Shaping a minibinder for a ClbS/DfsB family protein

The binder covered a surface of short loops and neighbouring helices, with aromatic, aliphatic and charged side chains mixed across it. That surface belonged to the target, a ClbS/DfsB family four-helix bundle protein from Gulbenkiania. All structures and binding effects described here were computed, and however plausible they seem, none was measured.

Target sequence: MAIPDVRRSLLAAMQTNYLHLTHQLKSVPAERARSACVAGHMQGSLISAADLVAYLIGWGQLVLKWEAAWQTGEAVDFPETGYRWNNLGALARKFYRDGEGLPWPALLERLAETHAALVTLVERHDDRTLYGAPWYGKHTLGRMVQLNTAAPYANARARLRKAFGPAVARTSGTVQP

Starting 78-residue minibinder: SLEARLEYLISKVKELIRTSKDPFDRSLYKAAYRRLKELLREARASGSSSDSDDVDTSGFTQDQGYGYEILQQYLAQQ

Each mutant was made from, and compared with, the best design so far, called the parent sequence.

The first mutant had threonine in place of Ser58, and the takeaway was that predicted binding deteriorated. In this binder loop, serine's backbone had hydrogen-bonded to target Arg143. Threonine lost that bond and leaned on target Ile3, perhaps because its branched side chain favored a different loop shape.

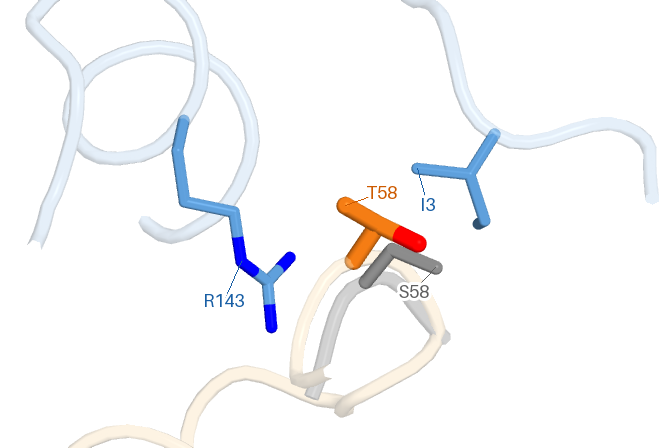
Threonine in place of Ser58 near target Ile3 and Arg143, with the old side chain gray, the new one orange and target residues blue. Here and below, any dashes link polar atoms that lie close in one sampled model; the text follows the consensus of the predictions, so the two can differ.

With leucine in place of Phe24, in the binder's second helix, the mutant looked like a far worse binder than its parent in the predictions. The ring had nestled among target His41, Tyr55, Leu88, Gly89 and Ala92. With leucine, no reliable binding arrangement emerged, suggesting that hydrophobicity alone was not enough here.

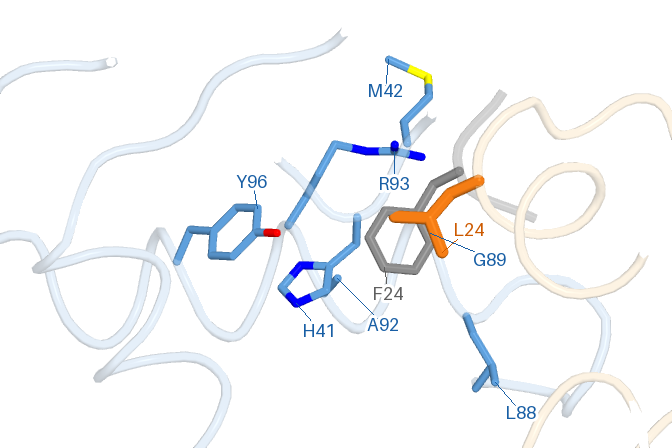
Leucine in place of Phe24, with target His41, Leu88, Gly89 and Ala92.

Next came aspartate in place of Ser27, proline in place of Tyr66 and methionine in place of Glu69. Honestly, this mutant looked like a predicted step backward. Asp27 bonded to the target's Gln43 backbone, and Met69 traded a hydrogen bond for broader packing. Pro66, however, gave up tyrosine's contacts with target Trp59, Trp85 and Asn148, and the binder loop's hold on Arg143 loosened. Proline may have disturbed the third helix, though it was not tested alone.

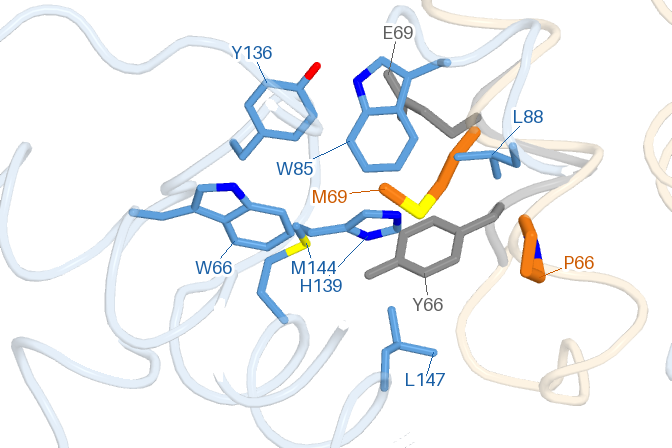
Methionine in place of Glu69 and proline in place of Tyr66, with target Trp85, Leu88 and Tyr136.

For aspartate in place of Ser27, tryptophan in place of Gly65 and glycine in place of Ile70, the takeaway was improved predicted binding. Where glycine had made no lasting contact, Trp65 spread from the third helix across target Trp85, Tyr136, His139, Met144 and Leu147, hydrogen-bonding to His139. Asp27 again reached the Gln43 backbone, while Gly70 largely surrendered isoleucine's contact with Trp85. This comparison could not divide the credit, and all three were carried forward.

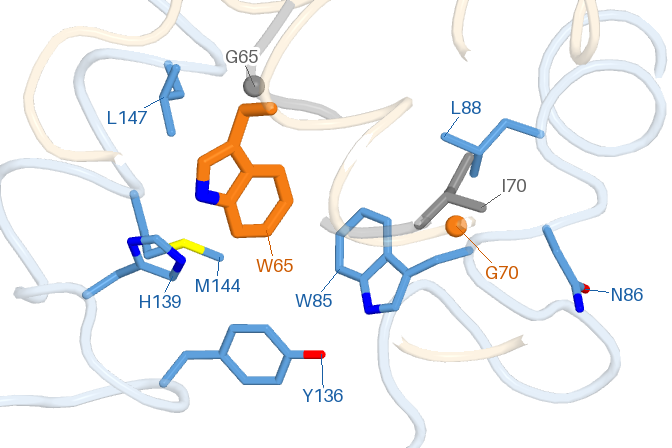
Tryptophan in place of Gly65 and glycine in place of Ile70, with target Trp85, Tyr136, His139 and Met144.

The mutant with methionine in place of Glu69, now added alone, was predicted to bind better than the parent sequence. Glutamate had touched target Trp85 and hydrogen-bonded to His139. Methionine lay against Trp85 and Tyr136, whose rings probably preferred a flexible, nonpolar neighbour to a charge. It was kept.

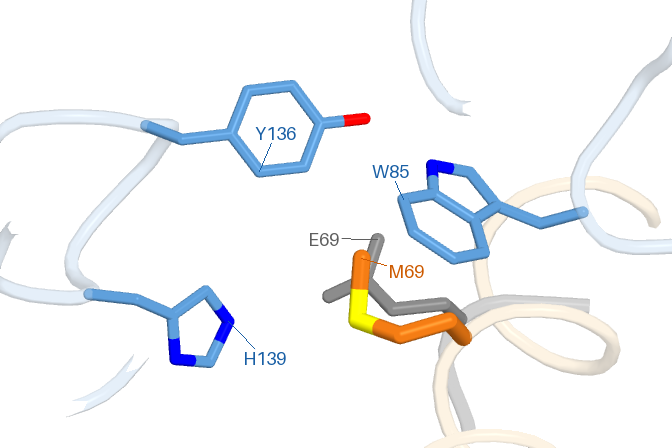
Methionine in place of Glu69, with target Trp85, Tyr136 and His139.

Asparagine in place of Tyr66 honestly looked like an improvement in the predictions. Tyrosine had touched target Trp59, Trp85 and Leu88 and bonded to Asn148, whereas asparagine kept only Leu88. However, binder Gln62 regained a hydrogen bond to Asn148, and binder Trp65 settled back against Tyr136. The smaller residue may have given its neighbours room, and this mutant became the parent sequence.

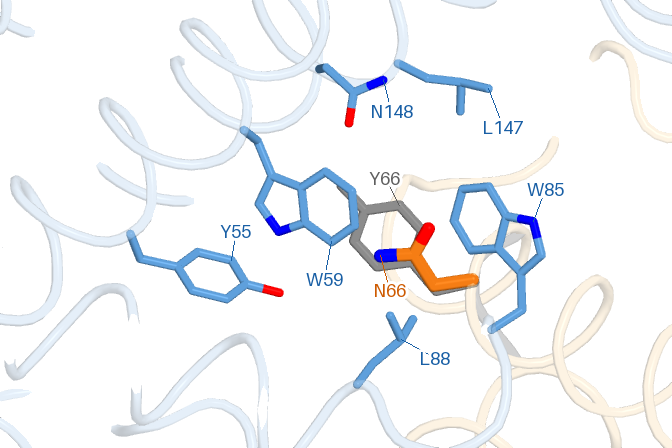
Asparagine in place of Tyr66, with target Trp59, Trp85, Leu88 and Asn148.

The takeaway for asparagine in place of Asp27 was that predicted binding held steady. Contacts with target Met42 and the Gln43 backbone gave way to packing and a backbone hydrogen bond at His41. The charge seemed dispensable, and the parent sequence stayed.

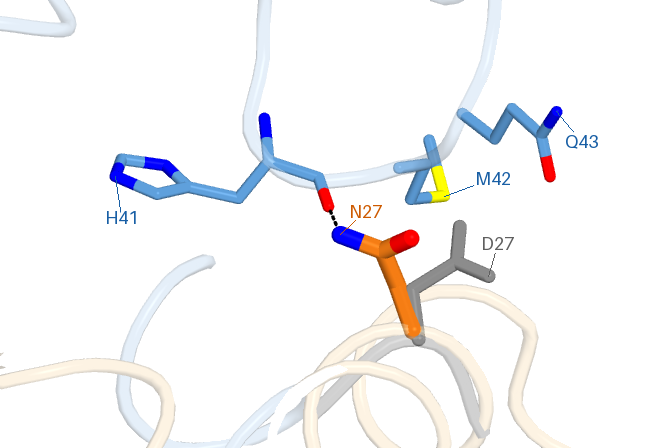
Asparagine in place of Asp27, with target His41, Met42 and Gln43.

With asparagine in place of Phe24, the mutant was expected to bind worse than its parent. Of the ring's broad footprint, only target Gly89 remained, and new contacts elsewhere apparently could not compensate. The contacts did not explain why the penalty was milder than leucine's had been in the starting design.

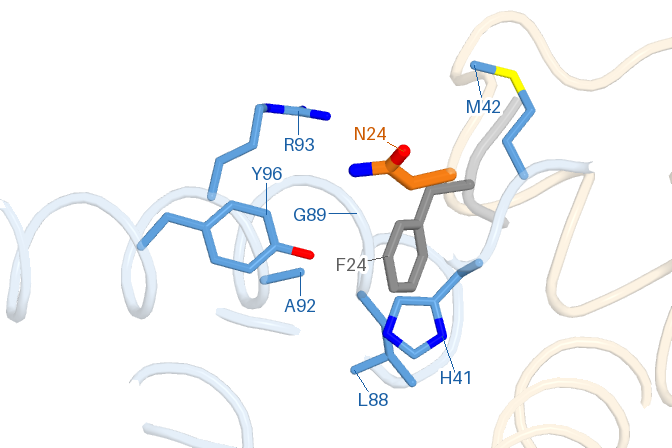
Asparagine in place of Phe24, with target His41, Met42, Leu88 and Gly89.

Histidine in place of Gln73 looked, frankly, like a predicted wash. Both side chains rested on target Arg84 and Asn86 from the binder's third helix. Binder Gln77 lost its hydrogen bond to Asn86, at no evident cost.

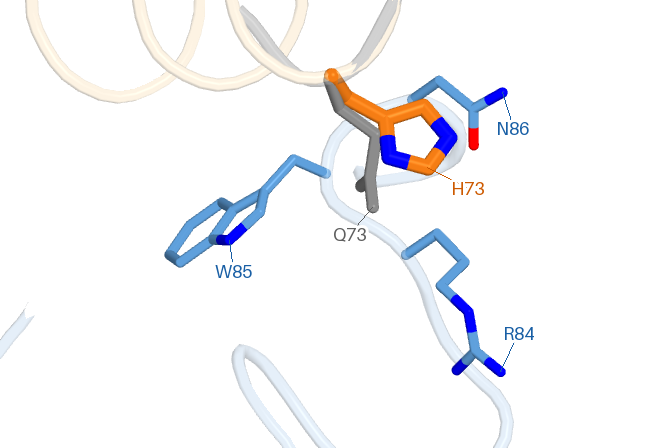
Histidine in place of Gln73, with target Arg84, Trp85 and Asn86.

For aspartate in place of Ser58, the upshot was unchanged predicted binding. Unlike threonine, aspartate preserved the backbone hydrogen bond to target Arg143, consistent with loop shape mattering more than the side chain's charge.

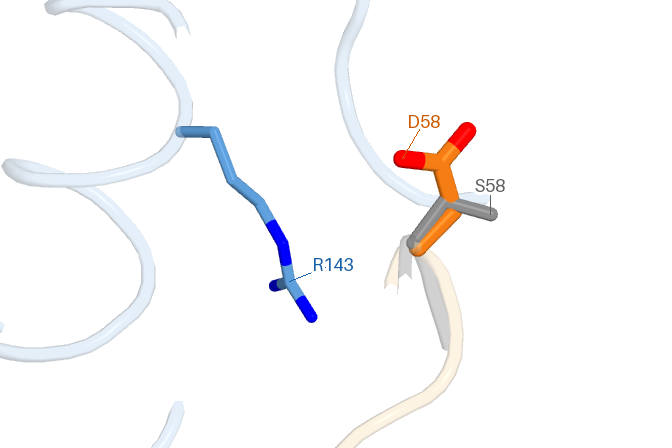
Aspartate in place of Ser58, with target Arg143.

The mutant with arginine in place of Tyr29, in the second helix, was modelled as neither a better nor a worse binder. Tyrosine had only grazed target Asn86, while arginine hydrogen-bonded to its backbone. Binder Asp54 meanwhile lost its salt bridge to target Lys138, possibly cancelling any gain.

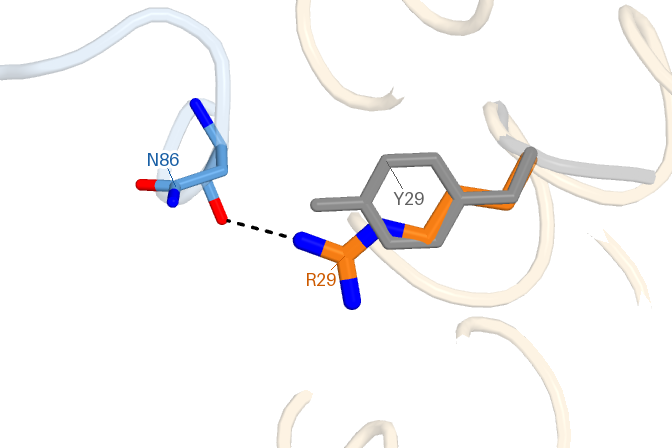
Arginine in place of Tyr29, with target Asn86.

Another mutant combined alanine in place of Pro23, aspartate in place of Asn66 and phenylalanine in place of Gln73. Honestly, it looked like a large predicted step backward. Each new residue kept its predecessor's target partners, although binder Thr57 and Gln77 lost hydrogen bonds. The contacts hardly explained so large a drop. Placing a charge against target Leu88 was one possible cause.

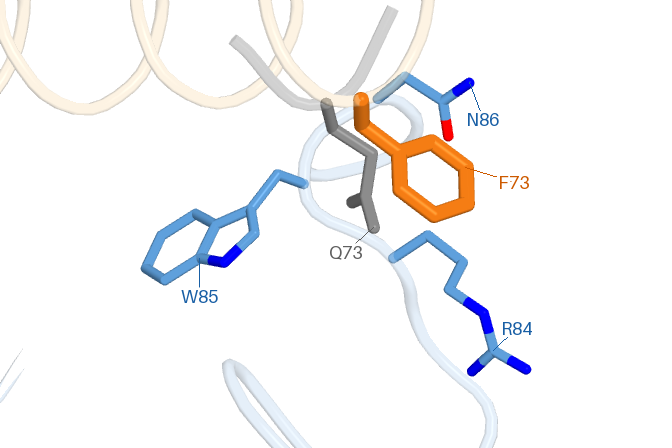
Phenylalanine in place of Gln73, with target Arg84, Trp85 and Asn86.

For aspartate in place of Phe24, asparagine in place of Gln62 and lysine in place of Gln73, the takeaway was sharply deteriorated predicted binding. The binder sat differently on the target. Asp24 retained only Met42, Asn62 left Asn148 and Pro152 for Ala39 and Arg159, and Lys73 moved to Trp59, Trp85 and Asn148. Losing the ring was a likely contributor, given the earlier substitutions there.

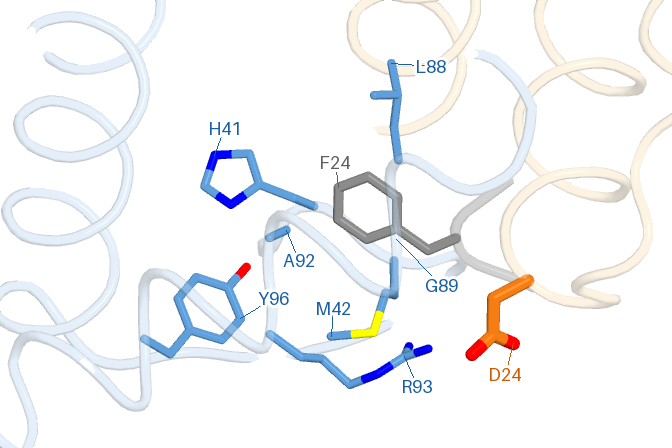
Aspartate in place of Phe24, with target His41, Met42, Leu88 and Ala92.

The mutant with histidine in place of Asp63, valine in place of Met69 and histidine in place of Gly70 looked far worse than the parent sequence in predicted binding. His63 lacked aspartate's salt bridge to target Arg159, and Val69 left Trp85 and Tyr136 for Leu147. His70 pressed against Trp59, Trp85 and Leu88, where glycine had taken little room. The binder shifted and its second helix lost packing, but no single substitution could be blamed.

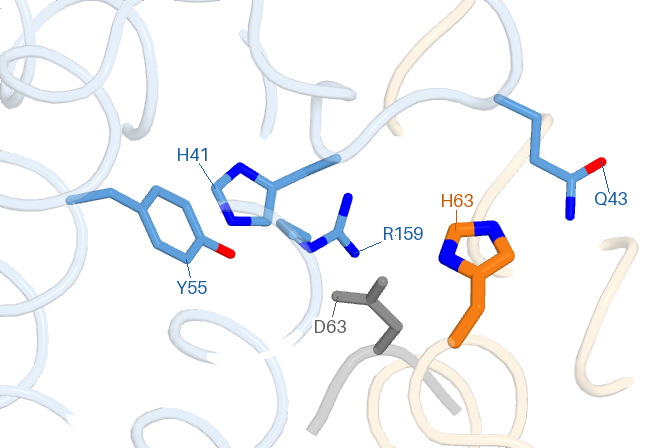
Histidine in place of Asp63, with target His41, Gln43, Tyr55 and Arg159.

Aspartate in place of Leu28 honestly looked like a major predicted setback. Leucine had packed from the second helix against target Leu88, which aspartate only brushed, and binder Thr57 lost its bond to Arg143. A short, charged side chain was probably a poor match for this greasy spot.

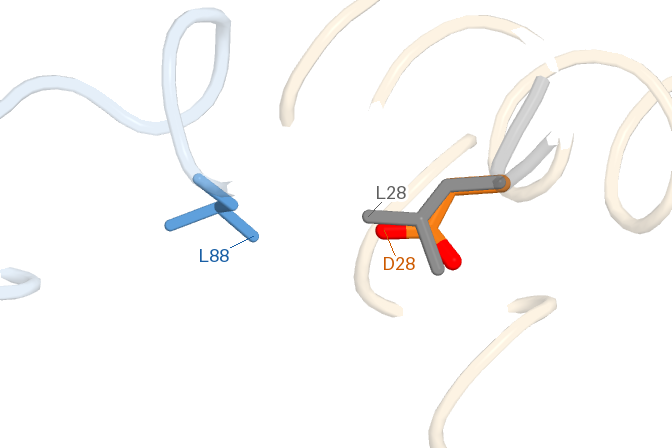
Aspartate in place of Leu28, with target Leu88.

The takeaway for serine in place of Gln62 was that predicted binding held steady. Glutamine had bonded to target Asn148 and touched Pro152, while serine bonded to the Leu147 backbone. Binder Asp63 also lost its salt bridge to Arg159, suggesting that these polar contacts were negotiable.

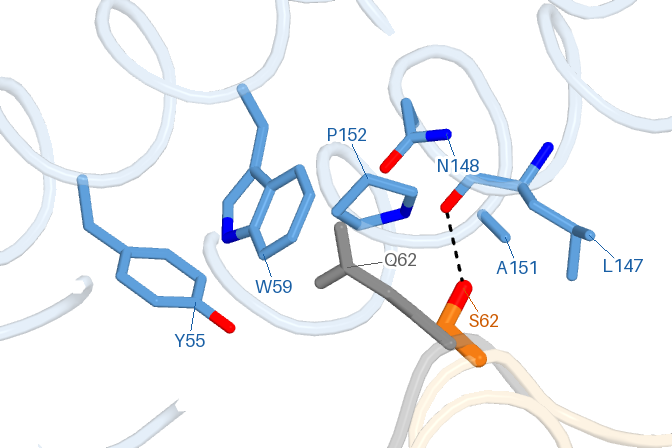
Serine in place of Gln62, with target Leu147, Asn148 and Pro152.

With glycine in place of Trp65, the mutant was predicted to bind far worse than the parent sequence. The packing across target Trp85, Tyr136, His139, Met144 and Leu147 vanished, along with the hydrogen bond to His139. This reversal isolated tryptophan's importance, probably as a large ring covering a mostly nonpolar patch.

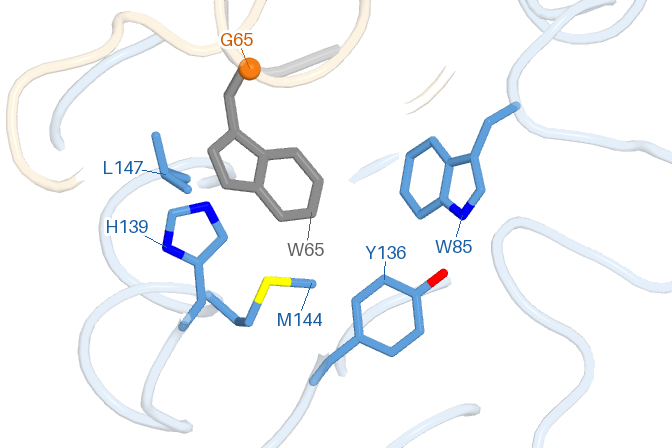
Glycine in place of Trp65, with target Trp85, Tyr136, His139, Met144 and Leu147.

The best design overall carried Asp27, Trp65, Asn66, Met69 and Gly70. It was predicted to bind far better than the starting design, with a confidently modelled interface.

Final sequence: SLEARLEYLISKVKELIRTSKDPFDRDLYKAAYRRLKELLREARASGSSSDSDDVDTSGFTQDQWNGYMGLQQYLAQQ

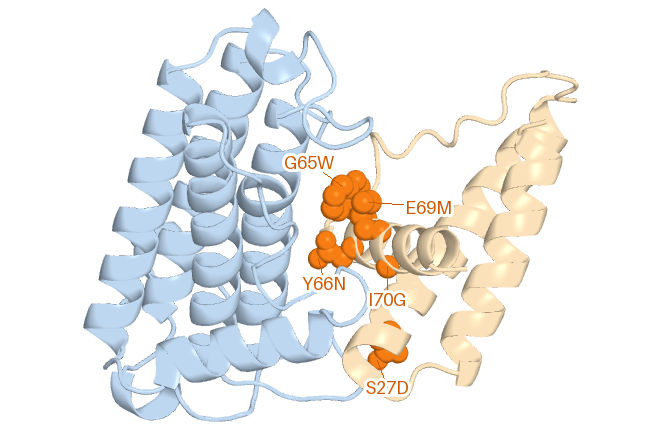
The whole final complex, with the target pale blue, the binder pale orange and side chains that differ from the start as orange spheres.

For this target, the predictions favored two aromatic anchors on the binder: Phe24 beside target Tyr55, Leu88 and Ala92, and Trp65 over the patch around target His139 and Met144. They favored nonpolar support from binder Leu28 against target Leu88, and from Met69 against target Trp85 and Tyr136. Binder position 66 did best with a small, neutral asparagine, and position 58 with serine or aspartate, which preserved the backbone bond to target Arg143. Binder positions 27, 29, 62 and 73 each tolerated a polar alternative. The things to avoid were shrinking either anchor, putting an acidic residue against target Leu88 and introducing threonine at binder position 58. Proline at 66 and bulk at 70 were also suspect, though both appeared only alongside other substitutions.